Mutating a minibinder against an Amycolatopsis Knr4/Smi1-like protein

The target is a Knr4/Smi1-like domain-containing protein from Amycolatopsis.

Target sequence: MGLMMGEIEEIASVLRERYGHGEVVGISPDEVEEVRVRQGVEELPLEYRRFLALMGRRAGGMLVGTDIFYPAILPLKDSLDDFPVVRDLISSVPGSLVLGMHQGYQVYVVTDVGSSDPKVLMYEEDEDAPVSEWDSFTDFLRSEMAQLD

Starting minibinder: DDLDDEELEEALRLFERVLKVTKDREFRRLVRKYYYYVRYILEYGNYRYYIDLPREEYKEVLKEAKKVLEEAQ

Co-folded model of the target and the binder:
Amino acid sequence: MGLMMGEIEEIASVLRERYGHGEVVGISPDEVEEVRVRQGVEELPLEYRRFLALMGRRAGGMLVGTDIFYPAILPLKDSLDDFPVVRDLISSVPGSLVLGMHQGYQVYVVTDVGSSDPKVLMYEEDEDAPVSEWDSFTDFLRSEMAQLD
Amino acid sequence: DDLDDEELEEALRLFERVLKVTKDREFRRLVRKYYYYVRYILEYGNYRYYIDLPREEYKEVLKEAKKVLEEAQ
């Protein structure tokens, strides 16, 4: 068993312990492919695919209030009319992702194309620079899990 | 709790209609904020305790949303 199966699977294991097995639910390979197509990218980052496979439908109480789960994630990249800075950023970086939107005013994006565990940026409505950033997608998830305490 | 699911579902439909007609960016932001609050309460019922809806402002936004739709007819 390699070290690379650790972080997303560890996060899922912690959440299952806390909320119950039925409250941490992934999506199917066909549903992951639908996410890839709707993001308009050739490949999703490896760690993001692992997140979707293990937690892409529900992650207990983690990220409640954020459109990051299937199917709410599907239209987000096409729904940036109220986020012109993000829309322009996404248009300028082929392969970029919109990972989620928290309560309609915070948008999480990836512009680190080609990384297996990319940096995450968060923009708020009406801000022209990121308000928060995480060095990797797994750091982002650990930060969100830590807020549950 | 005085937040009836049928009333919340009605609020969602109202907010969706308002977002199609208003161009006021500040009001649109408020409507989206409460659209997401209400949608998440309905979608994440077991976890709704993570969603602390500001009731006074919600009622004000709902009232103004109804007014905007009436004026748009």
């Amino acid at each position: 068993m390699g070290l690379m199966m650790g972080e997303i699977e560890e996060i899922a294991s912690v959440l299952r312990e806390r909320y119950g097995h039925g409250e941490v639910v992934g999506i199917s390979p066909d549903e992951v492919e639908e996410v890839r197509v709707r993001q308009g990218v050739e490949e999703l980052p490896l760690e993001y695919r692992r997140f979707l496979a293990l937690m892409g439908r529900r992650a207990g109480g983690m990220l409640v209030g954020t459109d990051i789960f299937y199917p709410a994630i599907l239209p987000l990249k096409d729904s940036l009319d109220d986020f012109p800075v993000v829309r322009d950023l996404i248009s300028s970086v082929p392969g970029s992702l919109v990972l989620g939107m928290h309560q309609g005013y915070q948008v999480y994006v990836v512009t680190d194309v080609g990384s297996s565990d990319p940096k995450v940026l968060m923009y708020e409505e009406d801000e022209d620079a990121p308000v928060s950033e995480w060095d990797s997608f797994t750091d982002f998830l650990r930060s969100e899990m830590a807020q549950l305490d | 709790d005085d937040l009836d699911d049928e009333e919340l579902e009605e609020a969602l439909r109202l907010f969706e209609r308002v977002l199609k007609v208003t161009k006021d960016r500040e009001f649109r932001r408020l409507v989206r904020k409460y659209y997401y609050y209400v949608r998440y309460i309905l979608e994440y019922g077991n976890y709704r305790y993570y969603i602390d809806l500001p009731r006074e402002e919600y009622k004000e936004v709902l009232k103004e949303a109804k007014k905007v739709l009436e004026e748009a007819q």

All structures and binding effects described here come from computed models of the complex, not from measurements.

1. Q: Is p.Tyr40Phe/p.Tyr44Ile/p.Tyr47Phe predicted to strengthen binding to the target? A: No, predicted binding gets weaker. These mutations strip hydroxyls from the binder's second helix and the following loop, and replace one ring with a branched side chain. Neither design docks convincingly, so contacts cannot explain the drop. The starting design remains the reference.

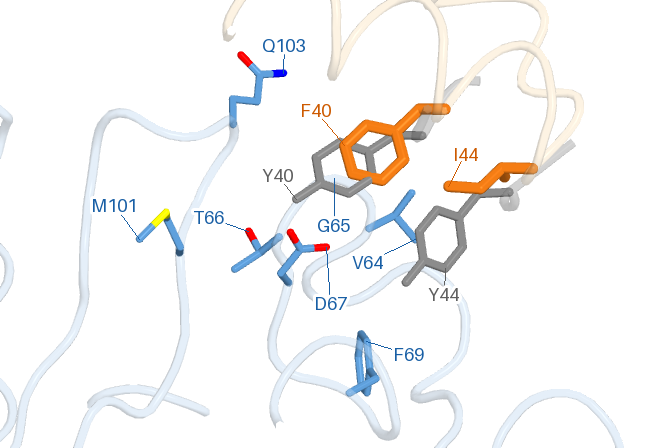
Binder mutations p.Tyr40Phe/p.Tyr44Ile near target Val64, Asp67, Phe69 and Gln103, with old side chains in gray, new ones in orange and target residues in blue. Dashes in these pictures mark polar contacts in a single prediction; the text counts only contacts that most of the models share.

2. Q: Does p.Arg25His/p.Tyr47Trp reduce predicted binding? A: No, it holds about steady in the model. The binder trades a positive charge on helix 2 for histidine and gains a larger ring in the loop, but its placement stays uncertain. Neither mutation is kept.

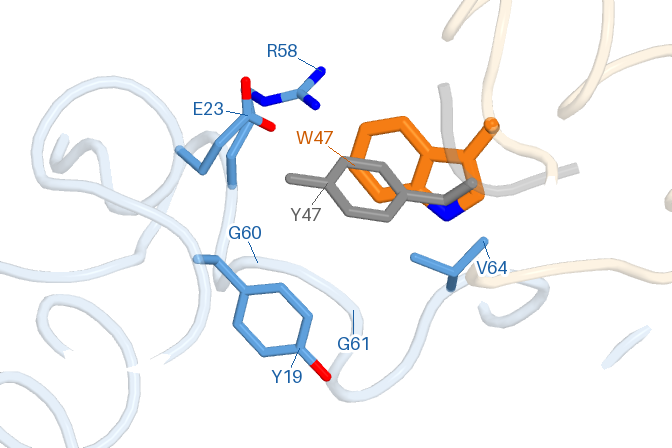
Binder mutation p.Tyr47Trp beside target Tyr19, Glu23, Arg58 and Val64.

3. Q: Might the p.Arg32His variant be expected to bind more poorly? A: Yes, poorer binding is expected. Histidine is shorter than arginine and mostly neutral, so the binder's helix 2 loses reach and charge. Without a reliable docked structure, neither loss can be tied to a target partner.

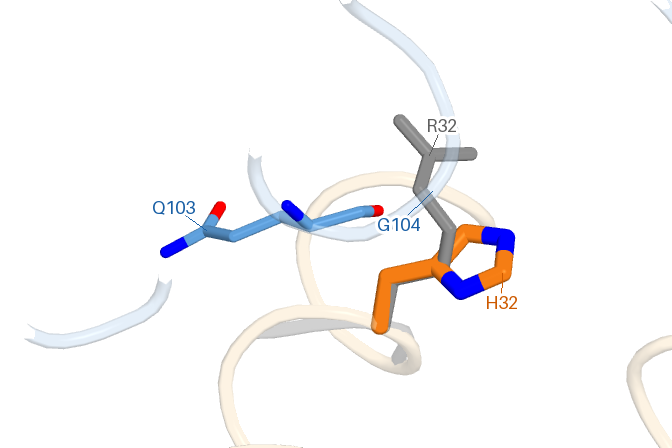
Binder mutation p.Arg32His near target Gln103 and Gly104, with the old binder overlaid on the new pose.

4. Q: Does p.Arg39Leu strengthen binding in the model? A: No, modelled binding weakens. Leucine suits a helix and offers a nonpolar surface, but cannot form arginine's salt bridges. The binder still has no clear position on the target, leaving the cause open.

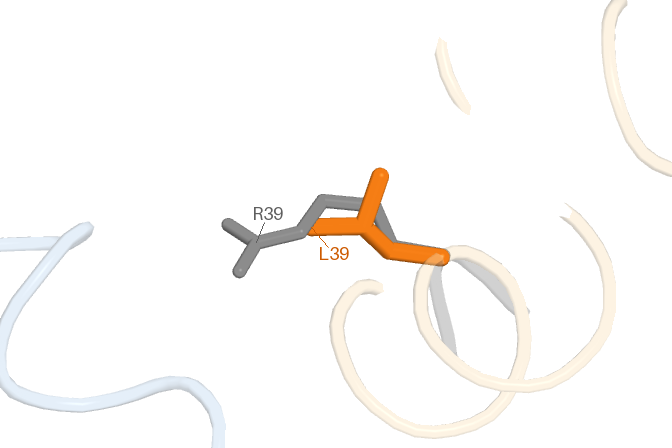
Binder mutation p.Arg39Leu, with no target residue near enough to draw.

5. Q: Is p.Arg32Ser/p.Tyr50His predicted to reduce binding? A: Yes, the prediction is weaker. The binder loses a long, charged side chain from helix 2 and takes a smaller ring in the loop. Docking remains unresolved and the two effects cannot be separated, so the starting design stays the reference.

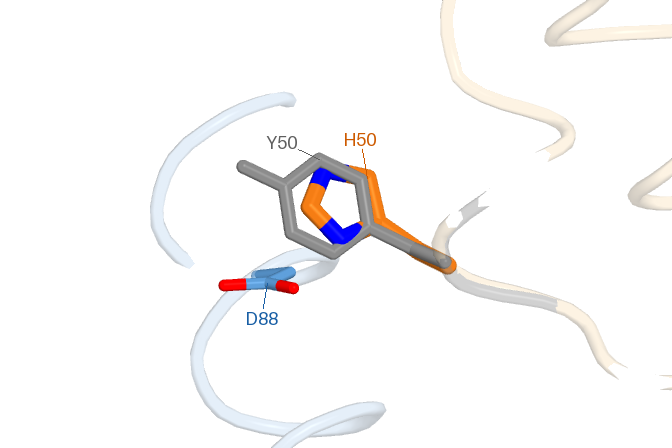
Binder mutation p.Tyr50His near target Asp88, with the old binder overlaid on the new pose.

6. Q: Might the p.Tyr44Phe variant be expected to bind more poorly? A: No; it should bind better. Removing one hydroxyl from helix 2 gives a well-defined complex, with binder Phe44 resting against target Val64 and Phe69. This nonpolar patch plausibly prefers a ring with no polar group to bury. Isoleucine here brought no such gain in variant 1, though it came with other mutations. This variant becomes the reference.

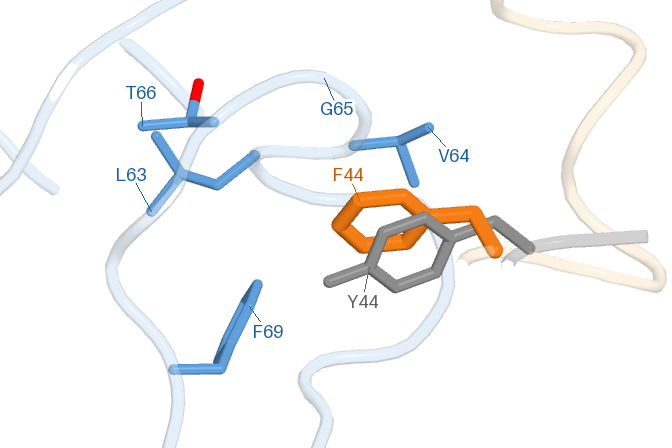
Binder mutation p.Tyr44Phe beside target Val64, Gly65 and Phe69.

7. Q: Does p.Tyr36Ser strengthen predicted binding? A: No, it stays about the same in the model. Binder Tyr36 lies against target Met101, Gln103 and Gly104, whereas the small serine hydrogen-bonds to target Asp67. The binder shifts: its Arg28 pairs with target Asp82, and its Arg29 and Arg32 gain packing, but its Arg39 and Tyr40 lose their bonds to target Asp67. Gains and losses appear to cancel, and the mutation is not kept.

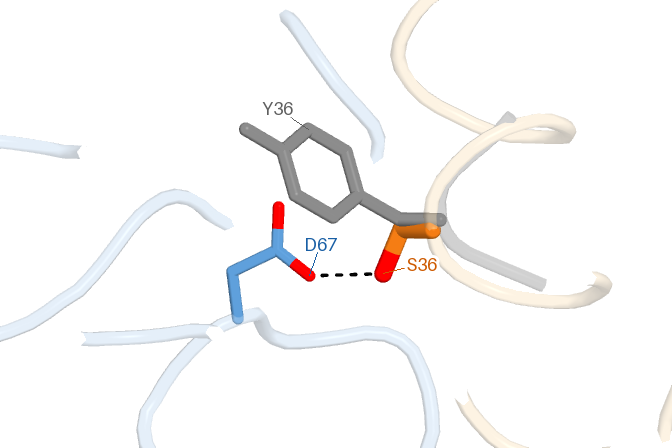
Binder mutation p.Tyr36Ser and target Asp67, with the old binder overlaid on the new pose.

8. Q: Does p.Tyr40Asn reduce binding in the model? A: Yes, predicted binding falls sharply. In the reference, binder Tyr40 covers target Gly65, Thr66, Asp67 and Gln103, hydrogen-bonding to Asp67 and the backbone of target Met101. With asparagine, no dependable docking emerges. In this arrangement, the shorter side chain probably cannot stand in for the ring.

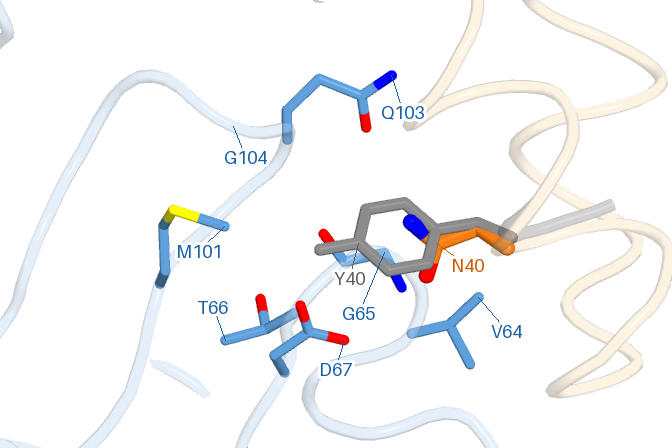
Binder mutation p.Tyr40Asn overlaid on the reference pose, near target Gly65, Asp67, Met101 and Gln103.

9. Q: Might the p.Tyr35Asn/p.Tyr36Ser/p.Tyr37Arg variant be expected to bind more poorly? A: No; better binding is expected. Binder position 35 has no lasting target contact either way. Binder Ser36 again trades ring packing for a hydrogen bond to target Asp67, while Arg37 keeps its predecessor's packing on target Gln103 and adds a hydrogen bond to it.

The binder shifts, its Arg28 reaching target Asp82 and its Tyr40 leaving target Thr66 and Asp67 for Val64. Serine alone made little difference, so the other mutations seem to contribute, singly or in combination with it. All three enter the reference.

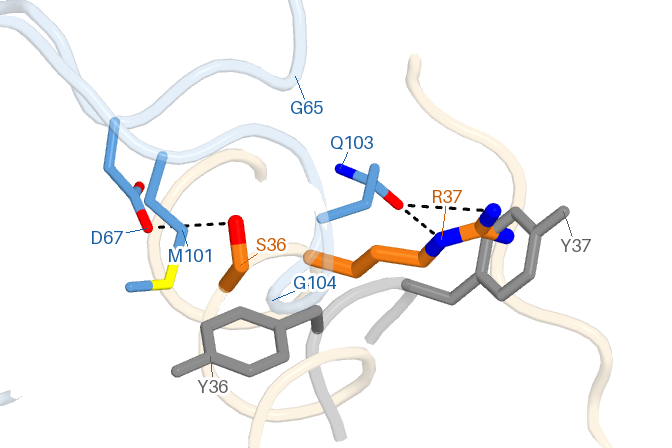
Binder mutations p.Tyr36Ser/p.Tyr37Arg near target Asp67, Met101, Gln103 and Gly104.

10. Q: Is p.Arg32Asn predicted to strengthen binding? A: No, predicted binding becomes much weaker. Binder Arg32 forms salt bridges with target Asp82 and Glu125 and a hydrogen bond to the backbone of target Gly104. With asparagine, the complex is no longer well defined. A short, neutral amide presumably cannot tie together these acidic loops as arginine does.

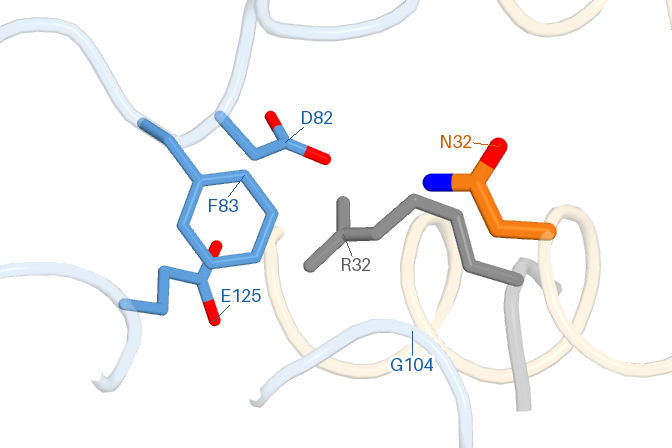
Binder mutation p.Arg32Asn among target Asp82, Phe83, Gly104 and Glu125.

11. Q: Does p.Arg32Ser/p.Lys33His/p.Phe44Arg reduce predicted binding? A: Yes, by a large margin, and the modelled docking becomes unreliable. The binder gives up Arg32's salt bridges and puts a positive charge where its Phe44 lies against target Arg58, inviting repulsion. Binder Lys33 only grazes target Gln103 and Gly104. Variant 10 suggests that losing Arg32 could be enough, so the other mutations cannot be judged.

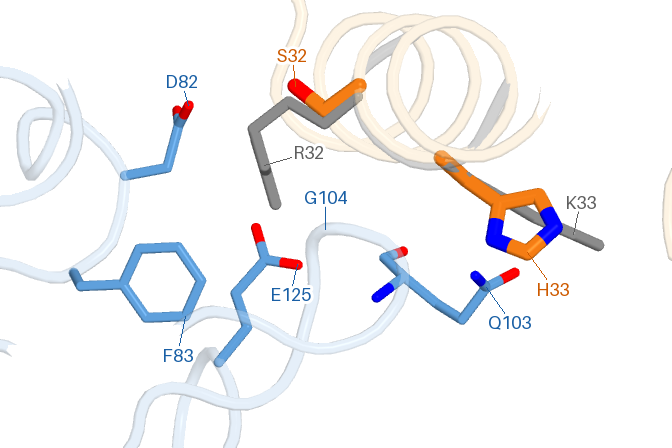
Binder mutations p.Arg32Ser/p.Lys33His overlaid on the reference pose, near target Asp82, Gln103, Gly104 and Glu125.

12. Q: Might the p.Lys33Tyr/p.Arg37Tyr/p.Phe44Gln variant be expected to bind more poorly? A: Yes, far poorer binding is expected. The binder gains a bulky ring at the lightly engaged position 33, loses the arginine that hydrogen-bonds to target Gln103, and swaps the ring against target Arg58 for a polar amide. It finds no convincing placement. Losing Phe44 is a plausible cause given variant 6, but this combination does not isolate it.

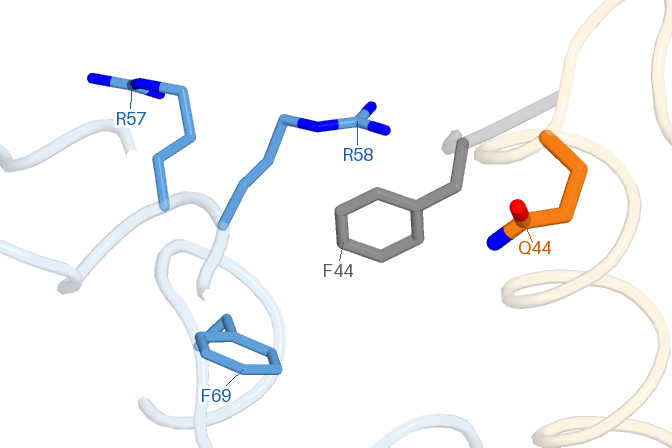
Binder mutation p.Phe44Gln overlaid on the reference pose, near target Arg57, Arg58 and Phe69.

13. Q: Does p.Asp4Ser/p.Tyr40Asn strengthen binding in the model? A: Yes, it strengthens predicted binding greatly. Binder position 4, in a loop near the N-terminus, has no persistent target contact before or after. Binder Tyr40 now only packs on target Val64 and Gly65, whereas Asn40 stays against Gly65 and hydrogen-bonds to its backbone and to target Asp67. Binder Ser36 also settles against target Gln103, Phe44 regains target Val64, and the backbone of Glu43 bonds to target Arg58.

Why the contrast with variant 8? The shift in variant 9 has already taken away tyrosine's bond to target Asp67, so a compact amide may now have less to replace and more to offer. A contribution from p.Asp4Ser cannot be excluded. Both mutations join the reference.

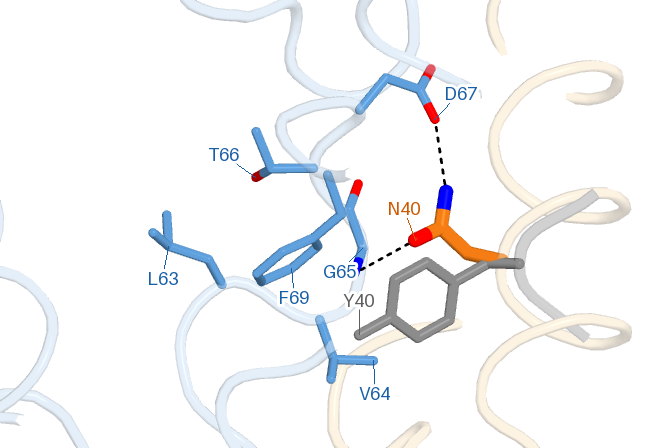
Binder mutation p.Tyr40Asn beside target Val64, Gly65, Thr66 and Asp67.

14. Q: Is p.Arg25Tyr predicted to reduce binding? A: Yes, the predicted drop is large. Binder Arg25 forms a salt bridge with target Asp126. Tyrosine hydrogen-bonds to target Glu125 and Asp126 and touches target Asp82, yet these neutral contacts apparently cannot replace a positive charge beside so many acids. Histidine here made no evident difference in variant 2, but that came with a second mutation in a design with no settled interface.

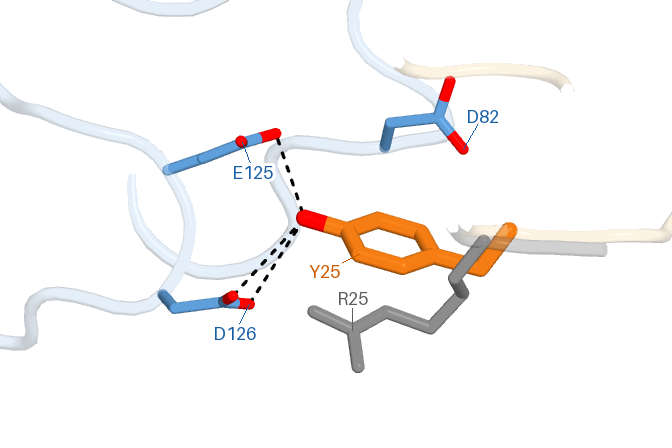
Binder mutation p.Arg25Tyr near target Asp82, Glu125 and Asp126.

15. Q: Might the p.Ser36His/p.Arg39Lys variant be expected to bind more poorly? A: Yes; it should bind much more poorly. Both original binder residues engage target Asp67, Ser36 through a hydrogen bond and Arg39 through a salt bridge. After the change, the binder's position is uncertain. Histidine may crowd the tightened interface, and lysine keeps the charge without arginine's broad hydrogen-bonding group. Either could be responsible.

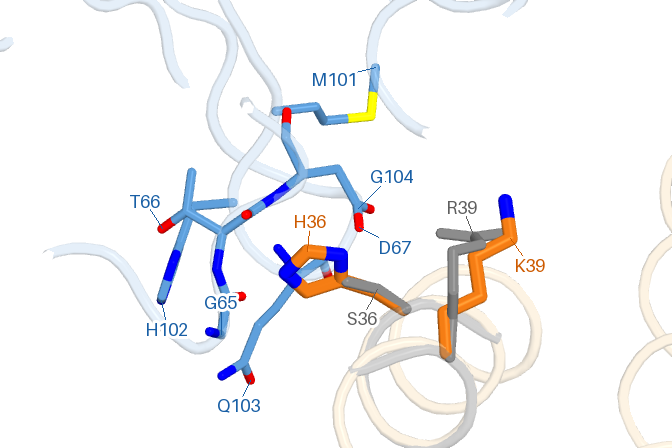
Binder mutations p.Ser36His/p.Arg39Lys overlaid on the reference pose, near target Gly65, Asp67 and Gln103.

16. Q: Does p.Arg29Gln strengthen predicted binding? A: No, modelled binding gets weaker. Binder Arg29 rests against target Glu125, and glutamine preserves that contact while adding a hydrogen bond. The contacts alone do not explain the decline. Arginine's charge may attract this acidic region even without a direct salt bridge.

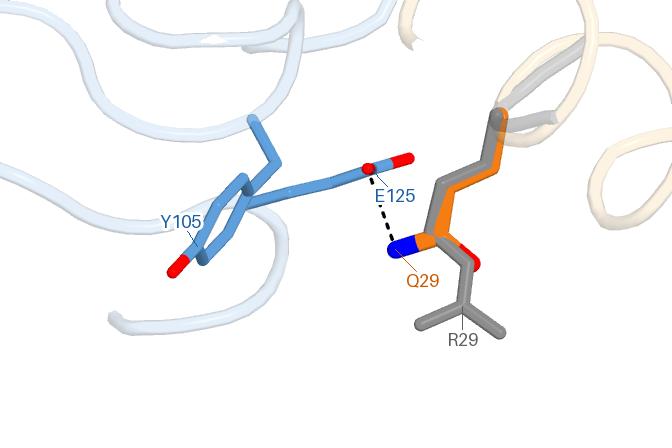
Binder mutation p.Arg29Gln near target Tyr105 and Glu125.

17. Q: Does p.Lys33Phe/p.Asn40Gly/p.Tyr47Arg reduce binding in the model? A: Yes, it reduces predicted binding. Binder Phe33 packs on target Gln103, which lysine only brushes, but Gly40 loses asparagine's bonds to target Gly65 and Asp67. In the binder's loop, Tyr47 nestles among target Tyr19, Glu23, Gly60, Gly61 and Val64, hydrogen-bonding to Glu23. Arginine makes a salt bridge to that glutamate but abandons the broad packing and sits beside the like-charged target Arg58.

Other contacts rearrange, including a new salt bridge from binder Arg29 to target Asp126. The losses at positions 40 and 47 probably outweigh the gains, though their shares are unknown.

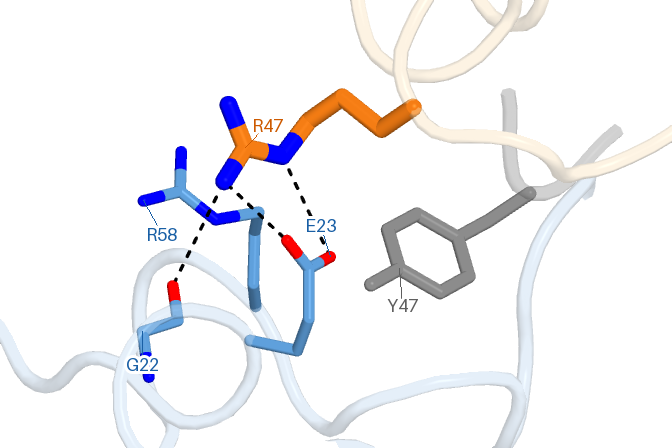
Binder mutation p.Tyr47Arg near target Gly22, Glu23 and Arg58, with the old binder overlaid on the new pose.

18. Q: Might the p.Arg29Lys/p.Arg32Phe variant be expected to bind more poorly? A: Yes, much poorer binding is expected, with no trustworthy docking. Lysine preserves the charge of binder Arg29, which lies against target Glu125. Phenylalanine might imitate binder Arg32's packing on target Phe83, but cannot reproduce its salt bridges or backbone hydrogen bond. Variant 10 makes position 32 the likelier cause.

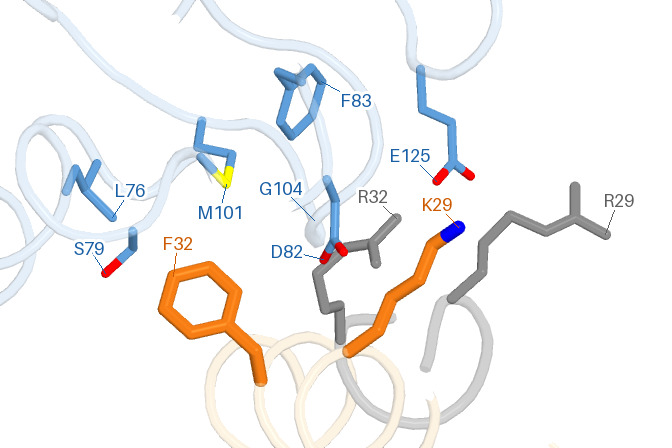
Binder mutations p.Arg29Lys/p.Arg32Phe near target Asp82, Phe83, Gly104 and Glu125.

The best design overall is variant 13, carrying p.Asp4Ser/p.Tyr35Asn/p.Tyr36Ser/p.Tyr37Arg/p.Tyr40Asn/p.Tyr44Phe. It has a well-defined modelled interface and is predicted to bind far better than the starting design.

Final sequence: DDLSDEELEEALRLFERVLKVTKDREFRRLVRKYNSRVRNILEFGNYRYYIDLPREEYKEVLKEAKKVLEEAQ

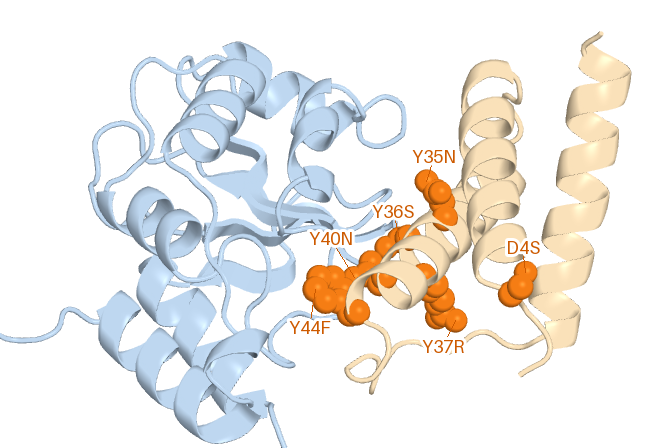
The final complex, with the target in pale blue, the binder in pale orange and side chains that differ from the start as orange spheres.

What does this target want from a binder? The predictions favor a helix that presents three kinds of chemistry to the target's loops. At one end, binder Arg25, Arg28, Arg29 and Arg32 face the acidic cluster of target Asp82, Glu125 and Asp126. Arg32 looks especially important, as every variant replacing it fares worse.

In the middle, the models favor compact polar residues at binder positions 36 and 40. Serine and asparagine there join Arg39 around target Asp67, while binder Arg37 engages target Gln103. At the other end, they favor nonpolar packing around target Val64, supplied by binder Phe44, Tyr47 and Ile51, with the Tyr47 hydroxyl bonding to target Glu23.

The predictions argue against neutralizing the arginines, even in exchange for new hydrogen bonds. More tentatively, since the evidence comes from combined mutations, they disfavor a polar side chain at binder position 44, glycine at 40 and positive charge beside target Arg58. Context matters too: asparagine at 40 belongs to the best design, yet is predicted to be very costly while the neighboring tyrosines are still in place.